Side-chain requirements for a nanobody against a bacterial putative acetyltransferase

The target, a putative acetyltransferase, has the sequence: METEVFERYIDLKKPFVATDGERILGYSDLQPDGLIDHFYCHHQFQGQGVGRALMNVIHEKAIEMSLPKLYSYVSITAKPFYHHFGFNIVRENEANVRGVGLKNFLMEKEIG

The starting nanobody (VHH) has the sequence: QVQLQESGGGLVQAGGSLRLSCAASGRTFEISIVGWFRKAPGKEREFVAAIILRDDSTYYADSVKGRFAFSRDNAKNTVYLQMNSLKPEDTAVYYCVAVVFDGGGGSGGSAIDYWGQGTQVTVSS

Predicted starting complex, target first:
Amino acid sequence: METEVFERYIDLKKPFVATDGERILGYSDLQPDGLIDHFYCHHQFQGQGVGRALMNVIHEKAIEMSLPKLYSYVSITAKPFYHHFGFNIVRENEANVRGVGLKNFLMEKEIG
Amino acid sequence: QVQLQESGGGLVQAGGSLRLSCAASGRTFEISIVGWFRKAPGKEREFVAAIILRDDSTYYADSVKGRFAFSRDNAKNTVYLQMNSLKPEDTAVYYCVAVVFDGGGGSGGSAIDYWGQGTQVTVSS
């Protein structure tokens, strides 16, 4: 599957969108301080192809911005994916999602 | 749980303009991205444009950059695609798509898309 990732370099808060030309496959961002605030892949797509493409763009951008590290508040189900890309758990965290407390994990990866 | 209705298509001469509408109903507060794709006879469906609703970031295919632009009416849960300087190669059925994210309380979640039924745009020479 060929995946295109659309991005804007003028505003570092603008999200990255992945598409194969027929649908939107994924979405992510990178904040100026190194936070990956959003990272989503289409539920019907298999493997790490879309997620890998988004993470690669994030790493390229992080190097371009000279960020010392990346971090994210990662869902329980996504921990293995972030581990695969070299992130490590720092601590547990609780998010409020529409009034419900949900466990997630602060994960970090040093770049520099 | 999201329904989309496209409108605003029709027949227009080359160089003309049309404005497409994508009206959303259902759980509209969950929509994160609205996109447009088009399908012309004998061609595969192709990406046209997308808007990220939280910050209005926009993305356009190279073939439409400078000619197409998004706008929104939040009170009506409607996204518009203004299409100017239309060319015969813009002839297609245009579909809007709404993308909803489910993060499970953090990053690394999944996305679900919902599609409209399409609106025909025909650009005559």

Residues are numbered sequentially along each chain, not by an antibody scheme. All structures and binding outcomes here are computed predictions, and none comes from an experiment.

The site consists mostly of strands and loops. The nanobody's framework meets target Gly21 to Ile24, and CDR2 lies by target Pro15 and Tyr27. The glycine-rich CDR3 runs along target Phe39 to His43 and reaches Ser72 to Ser75, Tyr82 and Asn104. Each mutant is made from, and compared with, the current lead, initially the starting nanobody.

Gly105Lys, in CDR3, is expected to reduce affinity. The glycine backbone hydrogen-bonds to target Asn104, whereas lysine only grazes target Asp37 and Tyr40. Binder residues 107, 109 and 111 also lose bonds to the target backbone, suggesting that the loop shifts.

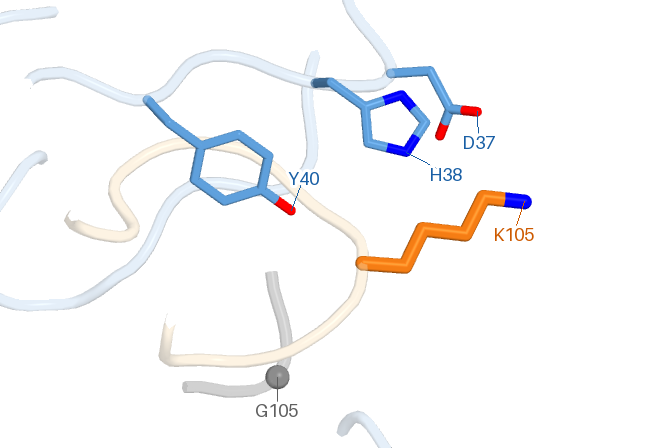
Gly105Lys near target Asp37, His38 and Tyr40, with the old binder overlaid on the new pose, the old residue gray, the new orange and the target blue. The close-ups each come from a single predicted structure, whose polar contacts are dashed; only those that persist from model to model count as bonds in the text.

With Ile52Tyr + Asp55Val + Ser57Trp in CDR2 and Asp102Ala in CDR3, predicted affinity falls sharply. Ile52 rests against target Pro15 and Tyr27, while the other three make marginal contact. The mutant cannot be placed reliably, and no single change can be blamed.

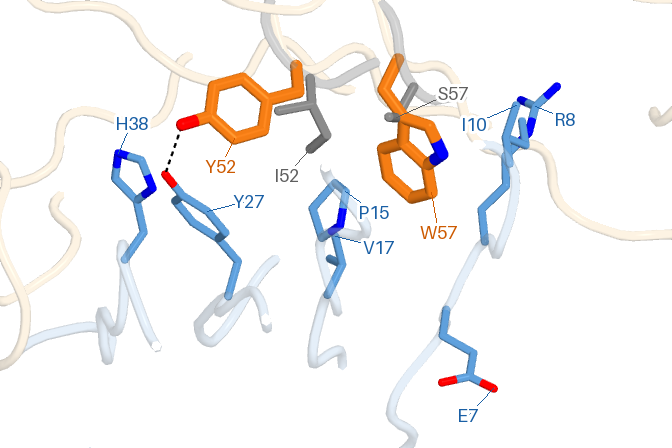
Ile52Tyr and Ser57Trp with target Pro15, Val17 and Tyr27.

Ala50Arg, in CDR2, is expected to hurt severely and yields no dependable complex. Alanine just reaches target Ile24, so a long, charged side chain may not fit beside this hydrophobic residue.

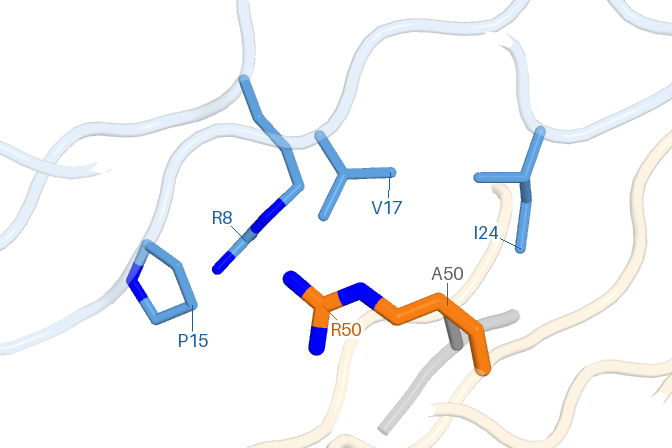
Ala50Arg with target Arg8, Pro15, Val17 and Ile24.

The predicted effect of Val99Ser, in CDR3, is strongly negative, and the binding mode becomes uncertain. Valine packs against target Ile24, a nonpolar contact that the smaller, polar serine probably cannot replace.

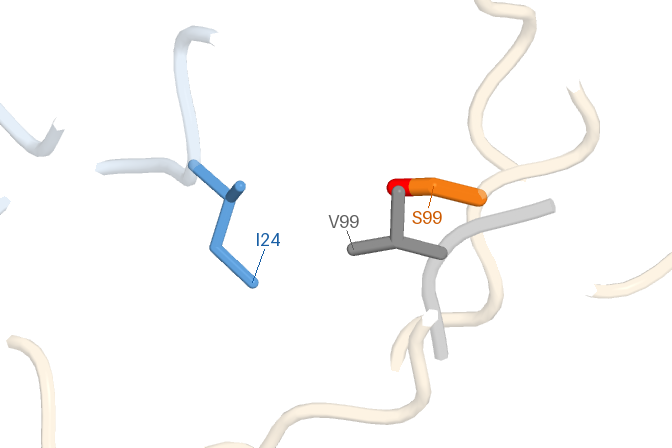
Val99Ser beside target Ile24.

Ile112Tyr, in CDR3, is expected to enhance affinity and becomes the current lead. Both side chains lie against target His43, but an aromatic ring may suit the imidazole better. CDR2 contacts also shift, including a new hydrogen bond from binder Arg54 to target His38, so the cause is uncertain.

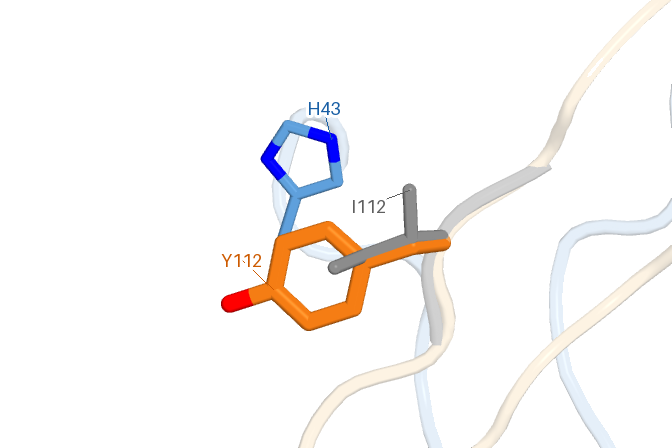
Ile112Tyr beside target His43.

Predicted affinity rises with the neighboring Ala111Leu, which is carried forward. Leucine keeps alanine's backbone hydrogen bonds to target Cys41 and His43 and adds packing against target Gly26, Tyr40, Cys41 and His42. The larger hydrophobic side chain appears to fill space that a methyl group leaves empty.

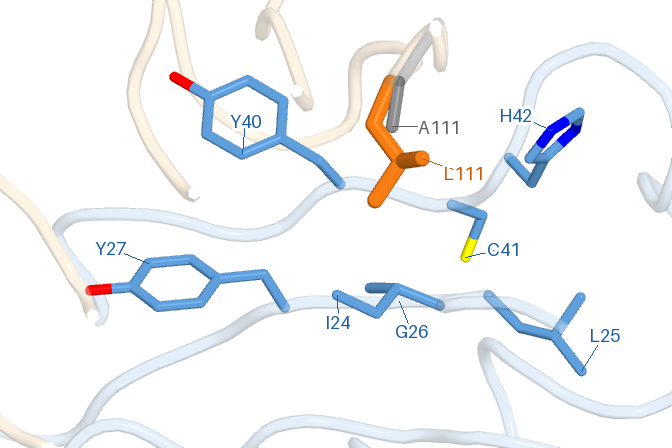
Ala111Leu among target Gly26, Tyr40, Cys41 and His42.

Ile52Val leaves predicted affinity about the same and is not kept. Valine preserves the contact with target Tyr27 and adds one with Pro15, so a slightly smaller branched residue seems to serve equally well.

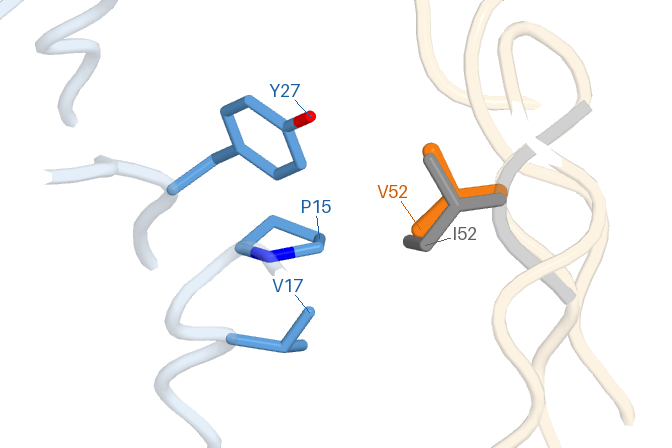
Ile52Val with target Pro15, Val17 and Tyr27.

The predicted effect of Ser57Trp alone is neutral, and the current lead stands. Serine skims target Pro15, while tryptophan lies across target Asp11, Lys14 and Pro15. Covering more of this loop is apparently not enough by itself.

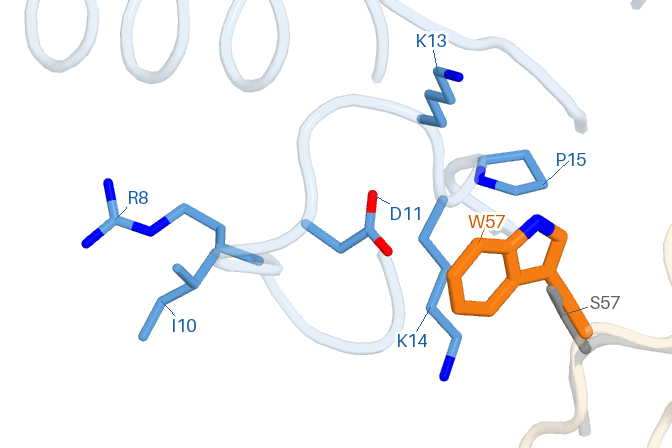
Ser57Trp with target Asp11, Lys14 and Pro15.

Gly103Gln, in CDR3, is expected neither to help nor to hurt and is set aside. It exchanges glancing contacts with target Tyr40 and Ser75 for equally faint ones with Val97 and Arg98.

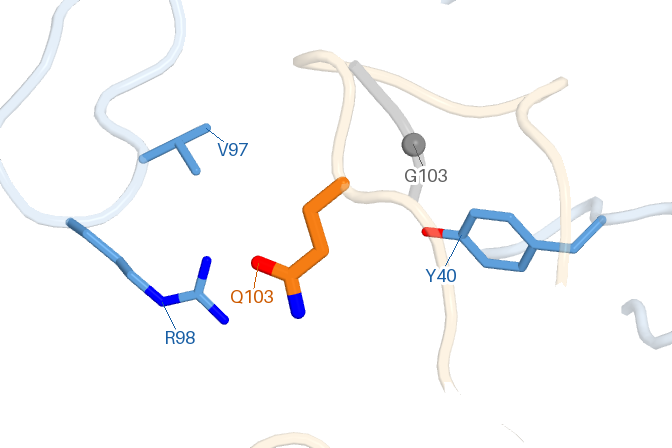
Gly103Gln with target Tyr40, Val97 and Arg98.

With Phe101Pro, also in CDR3, predicted affinity holds roughly steady, and phenylalanine stays. Proline maintains packing against target Tyr40 but loses Tyr27. New contacts elsewhere, such as binder Ile33 against target Ile24, may compensate.

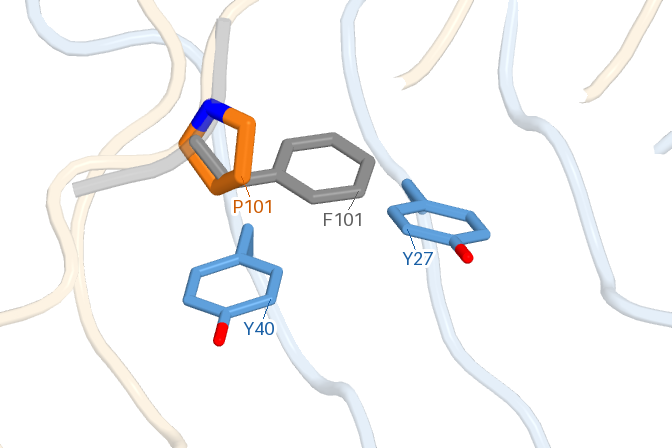
Phe101Pro with target Tyr27 and Tyr40.

The CDR3 mutant Gly106Tyr is expected to be a weaker binder. Where glycine makes only light contacts, tyrosine presses against target Tyr73, Ala95, Val97 and Asn104. However, binder Gly105 loses its backbone hydrogen bond to target Asn104, which may outweigh the added packing.

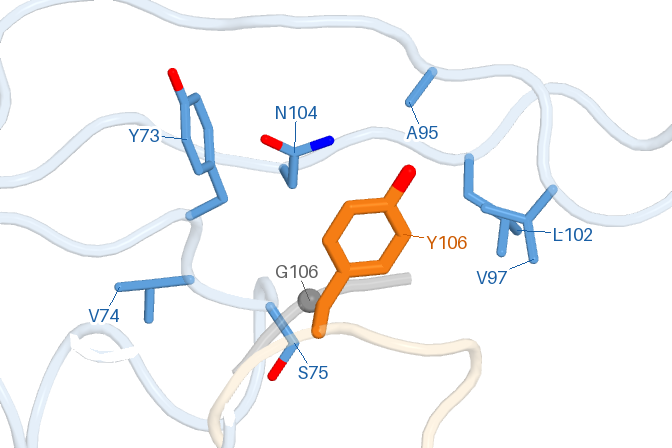
Gly106Tyr among target Tyr73, Ala95, Val97 and Asn104.

Phe29Tyr + Asp55Ile + Ser57Trp + Thr58Asp, spanning CDR1 and CDR2, has little predicted effect and is not adopted. Ile55 gains contact with target Pro15, and Trp57 with target Glu7, Arg8, Ile10 and Pro15, while the other two stay peripheral. Loss of the hydrogen bond from binder Tyr59 to the target Pro15 backbone may offset these gains.

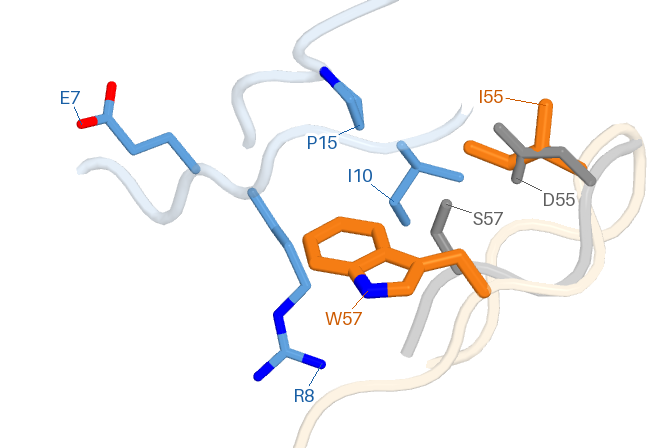
Asp55Ile and Ser57Trp with target Glu7, Arg8, Ile10 and Pro15.

Gly104Ala + Gly108Ala + Tyr112Thr + Asp113Ala, all in CDR3, is expected to reduce affinity greatly, and no reliable pose emerges. In the current lead, Gly104 makes little contact, Gly108 pairs with the target Phe39 backbone, and Tyr112 meets target His43. Binder Asp113 forms a salt bridge with target Arg23 and a hydrogen bond with target His42. An alanine side chain can do neither, although any of the four changes could contribute.

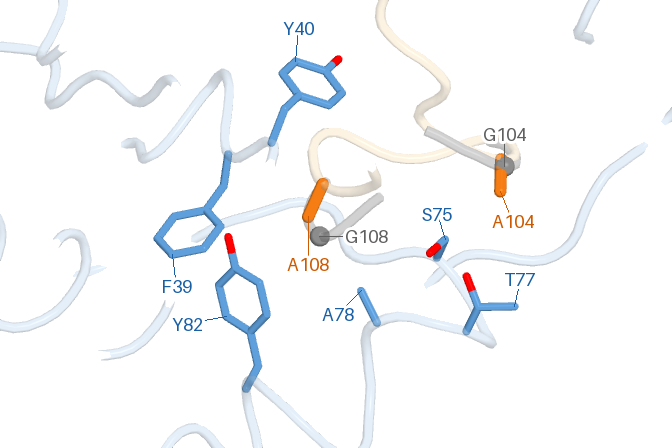
Gly104Ala and Gly108Ala with target Phe39, Tyr40, Ser75 and Tyr82.

For Glu30Tyr + Ile52Leu + Gly106Asn + Ser107Met, across all three CDRs, predicted affinity falls. Tyr30 adds packing against target Arg98, Leu52 reaches target Pro15, and Asn106 bonds to the target Ile36 backbone. Methionine trades serine's hydrogen bonds with target Ser72, Tyr73, Ser75 and Tyr82 for packing against Phe39, Ala78 and Tyr82. Binder Gly105, Gly108 and Gly109 lose backbone bonds too, making disruption of this polar network a plausible cause.

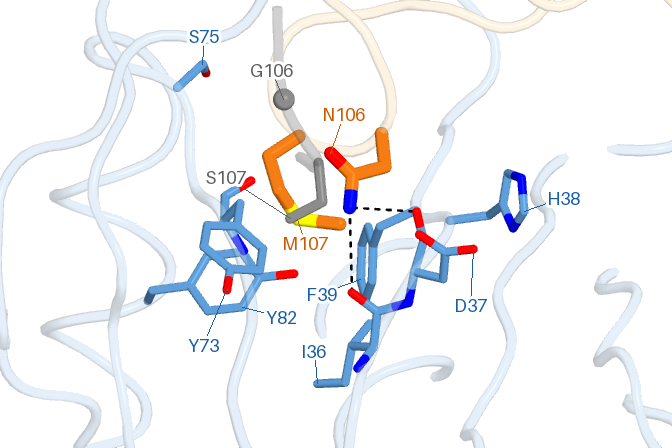
Gly106Asn and Ser107Met with target Ile36, Phe39, Tyr73 and Tyr82.

Ser32Asp + Ser57Trp + Asp102Glu + Gly103Tyr is expected to be a stronger binder and becomes the current lead. Trp57 covers target Asp11, Lys14 and Pro15, Tyr103 settles against target Val97, and binder Gly108 gains a backbone hydrogen bond to target Ser75. Binder residue 32, in CDR1, still lacks a steady contact, and residue 102 still only brushes target Tyr40. Since Ser57Trp alone is neutral, the gain presumably needs at least one of the other changes.

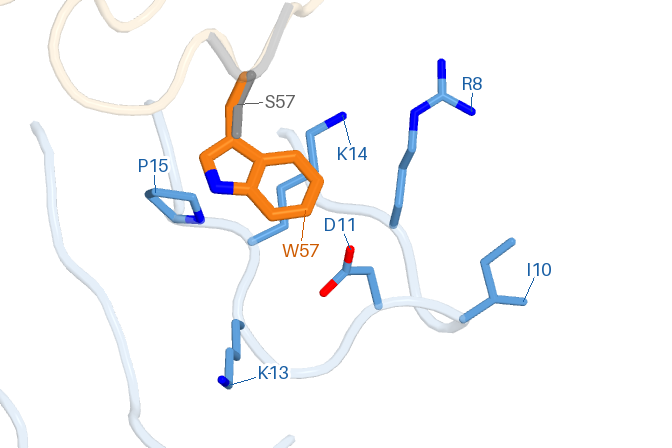
Ser57Trp in the combined mutant, with target Asp11, Lys14 and Pro15.

Ser107Thr leaves predicted affinity essentially unchanged, so serine is retained. Threonine preserves the hydrogen bonds to target Ser72, Tyr73, Ser75 and Tyr82 and adds packing against Asp37 and His38, while a few contacts elsewhere lapse. The shared hydroxyl probably explains the tolerance.

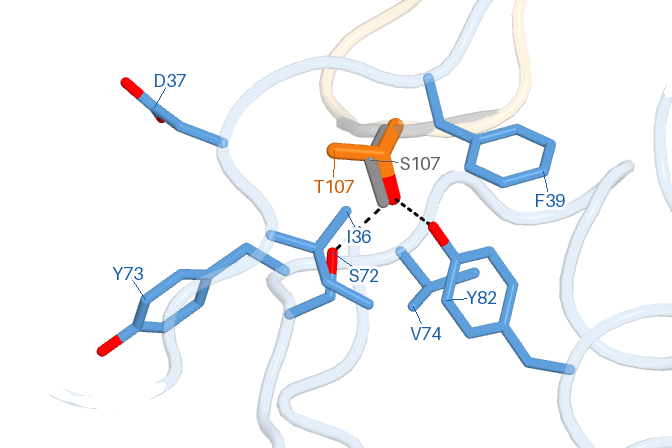
Ser107Thr with target Asp37, Ser72, Tyr73 and Tyr82.

The predicted effect of Tyr59Asn + Gly105Glu + Gly109Asn + Tyr112Leu is strongly negative. In CDR2, Tyr59 touches target Phe6, Lys14 and Val17 and bonds to the Pro15 backbone, whereas asparagine keeps only Phe6. In CDR3, Glu105 and Asn109 retain their backbone bonds and add contacts, and Leu112 still meets target His43. Losing either tyrosine may matter, as may binder Arg54 approaching the like-charged target Lys13, but these effects cannot be separated.

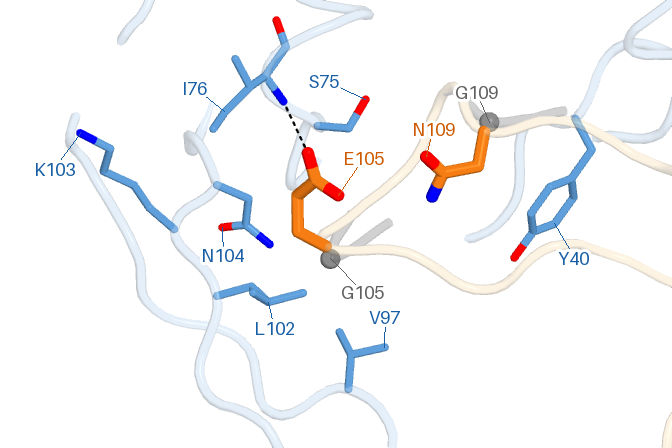
Gly105Glu and Gly109Asn with target Tyr40, Ser75, Ile76 and Asn104.

The best design overall carries Ser32Asp + Ser57Trp + Asp102Glu + Gly103Tyr + Ala111Leu + Ile112Tyr. Its interface is modelled with confidence, and it is expected to be a much stronger binder than the starting nanobody.

Its sequence is: QVQLQESGGGLVQAGGSLRLSCAASGRTFEIDIVGWFRKAPGKEREFVAAIILRDDWTYYADSVKGRFAFSRDNAKNTVYLQMNSLKPEDTAVYYCVAVVFEYGGGSGGSLYDYWGQGTQVTVSS

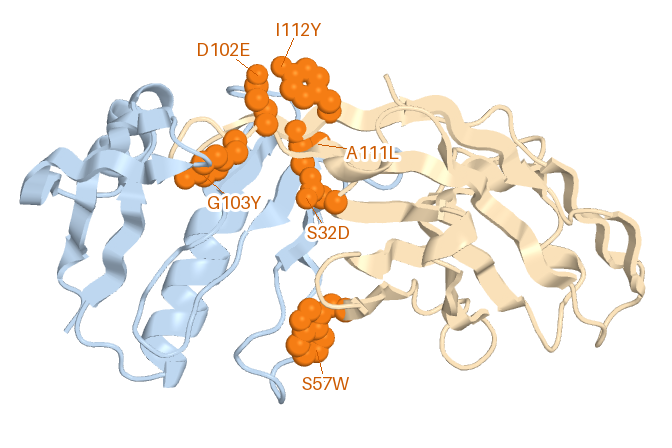
The final complex, with the target pale blue, the binder pale orange and the side chains that differ from the start as orange spheres.

Against this target, the predictions favor a CDR3 that hydrogen-bonds along the backbone of target Phe39, Cys41 and His43 and holds a small hydroxyl residue, serine or threonine, at binder position 107. The clearest gains come from hydrophobic leucine at binder position 111 and aromatic tyrosine at 112. Elsewhere on the binder, they favor a small residue at 50, nonpolar valine at 99, and isoleucine or valine at 52. Trp57 and Tyr103 are supported only as part of a combination, and the case for keeping Tyr59 and Asp113 likewise rests on combined mutants. The framework contacts with target Gly21 to Ile24 persist but are untested.

The predictions disfavor arginine at binder position 50 and serine at 99, both beside target Ile24. They also disfavor bulky changes at binder positions 105 to 107 that cost the loop its hydrogen bonds, even when they add packing.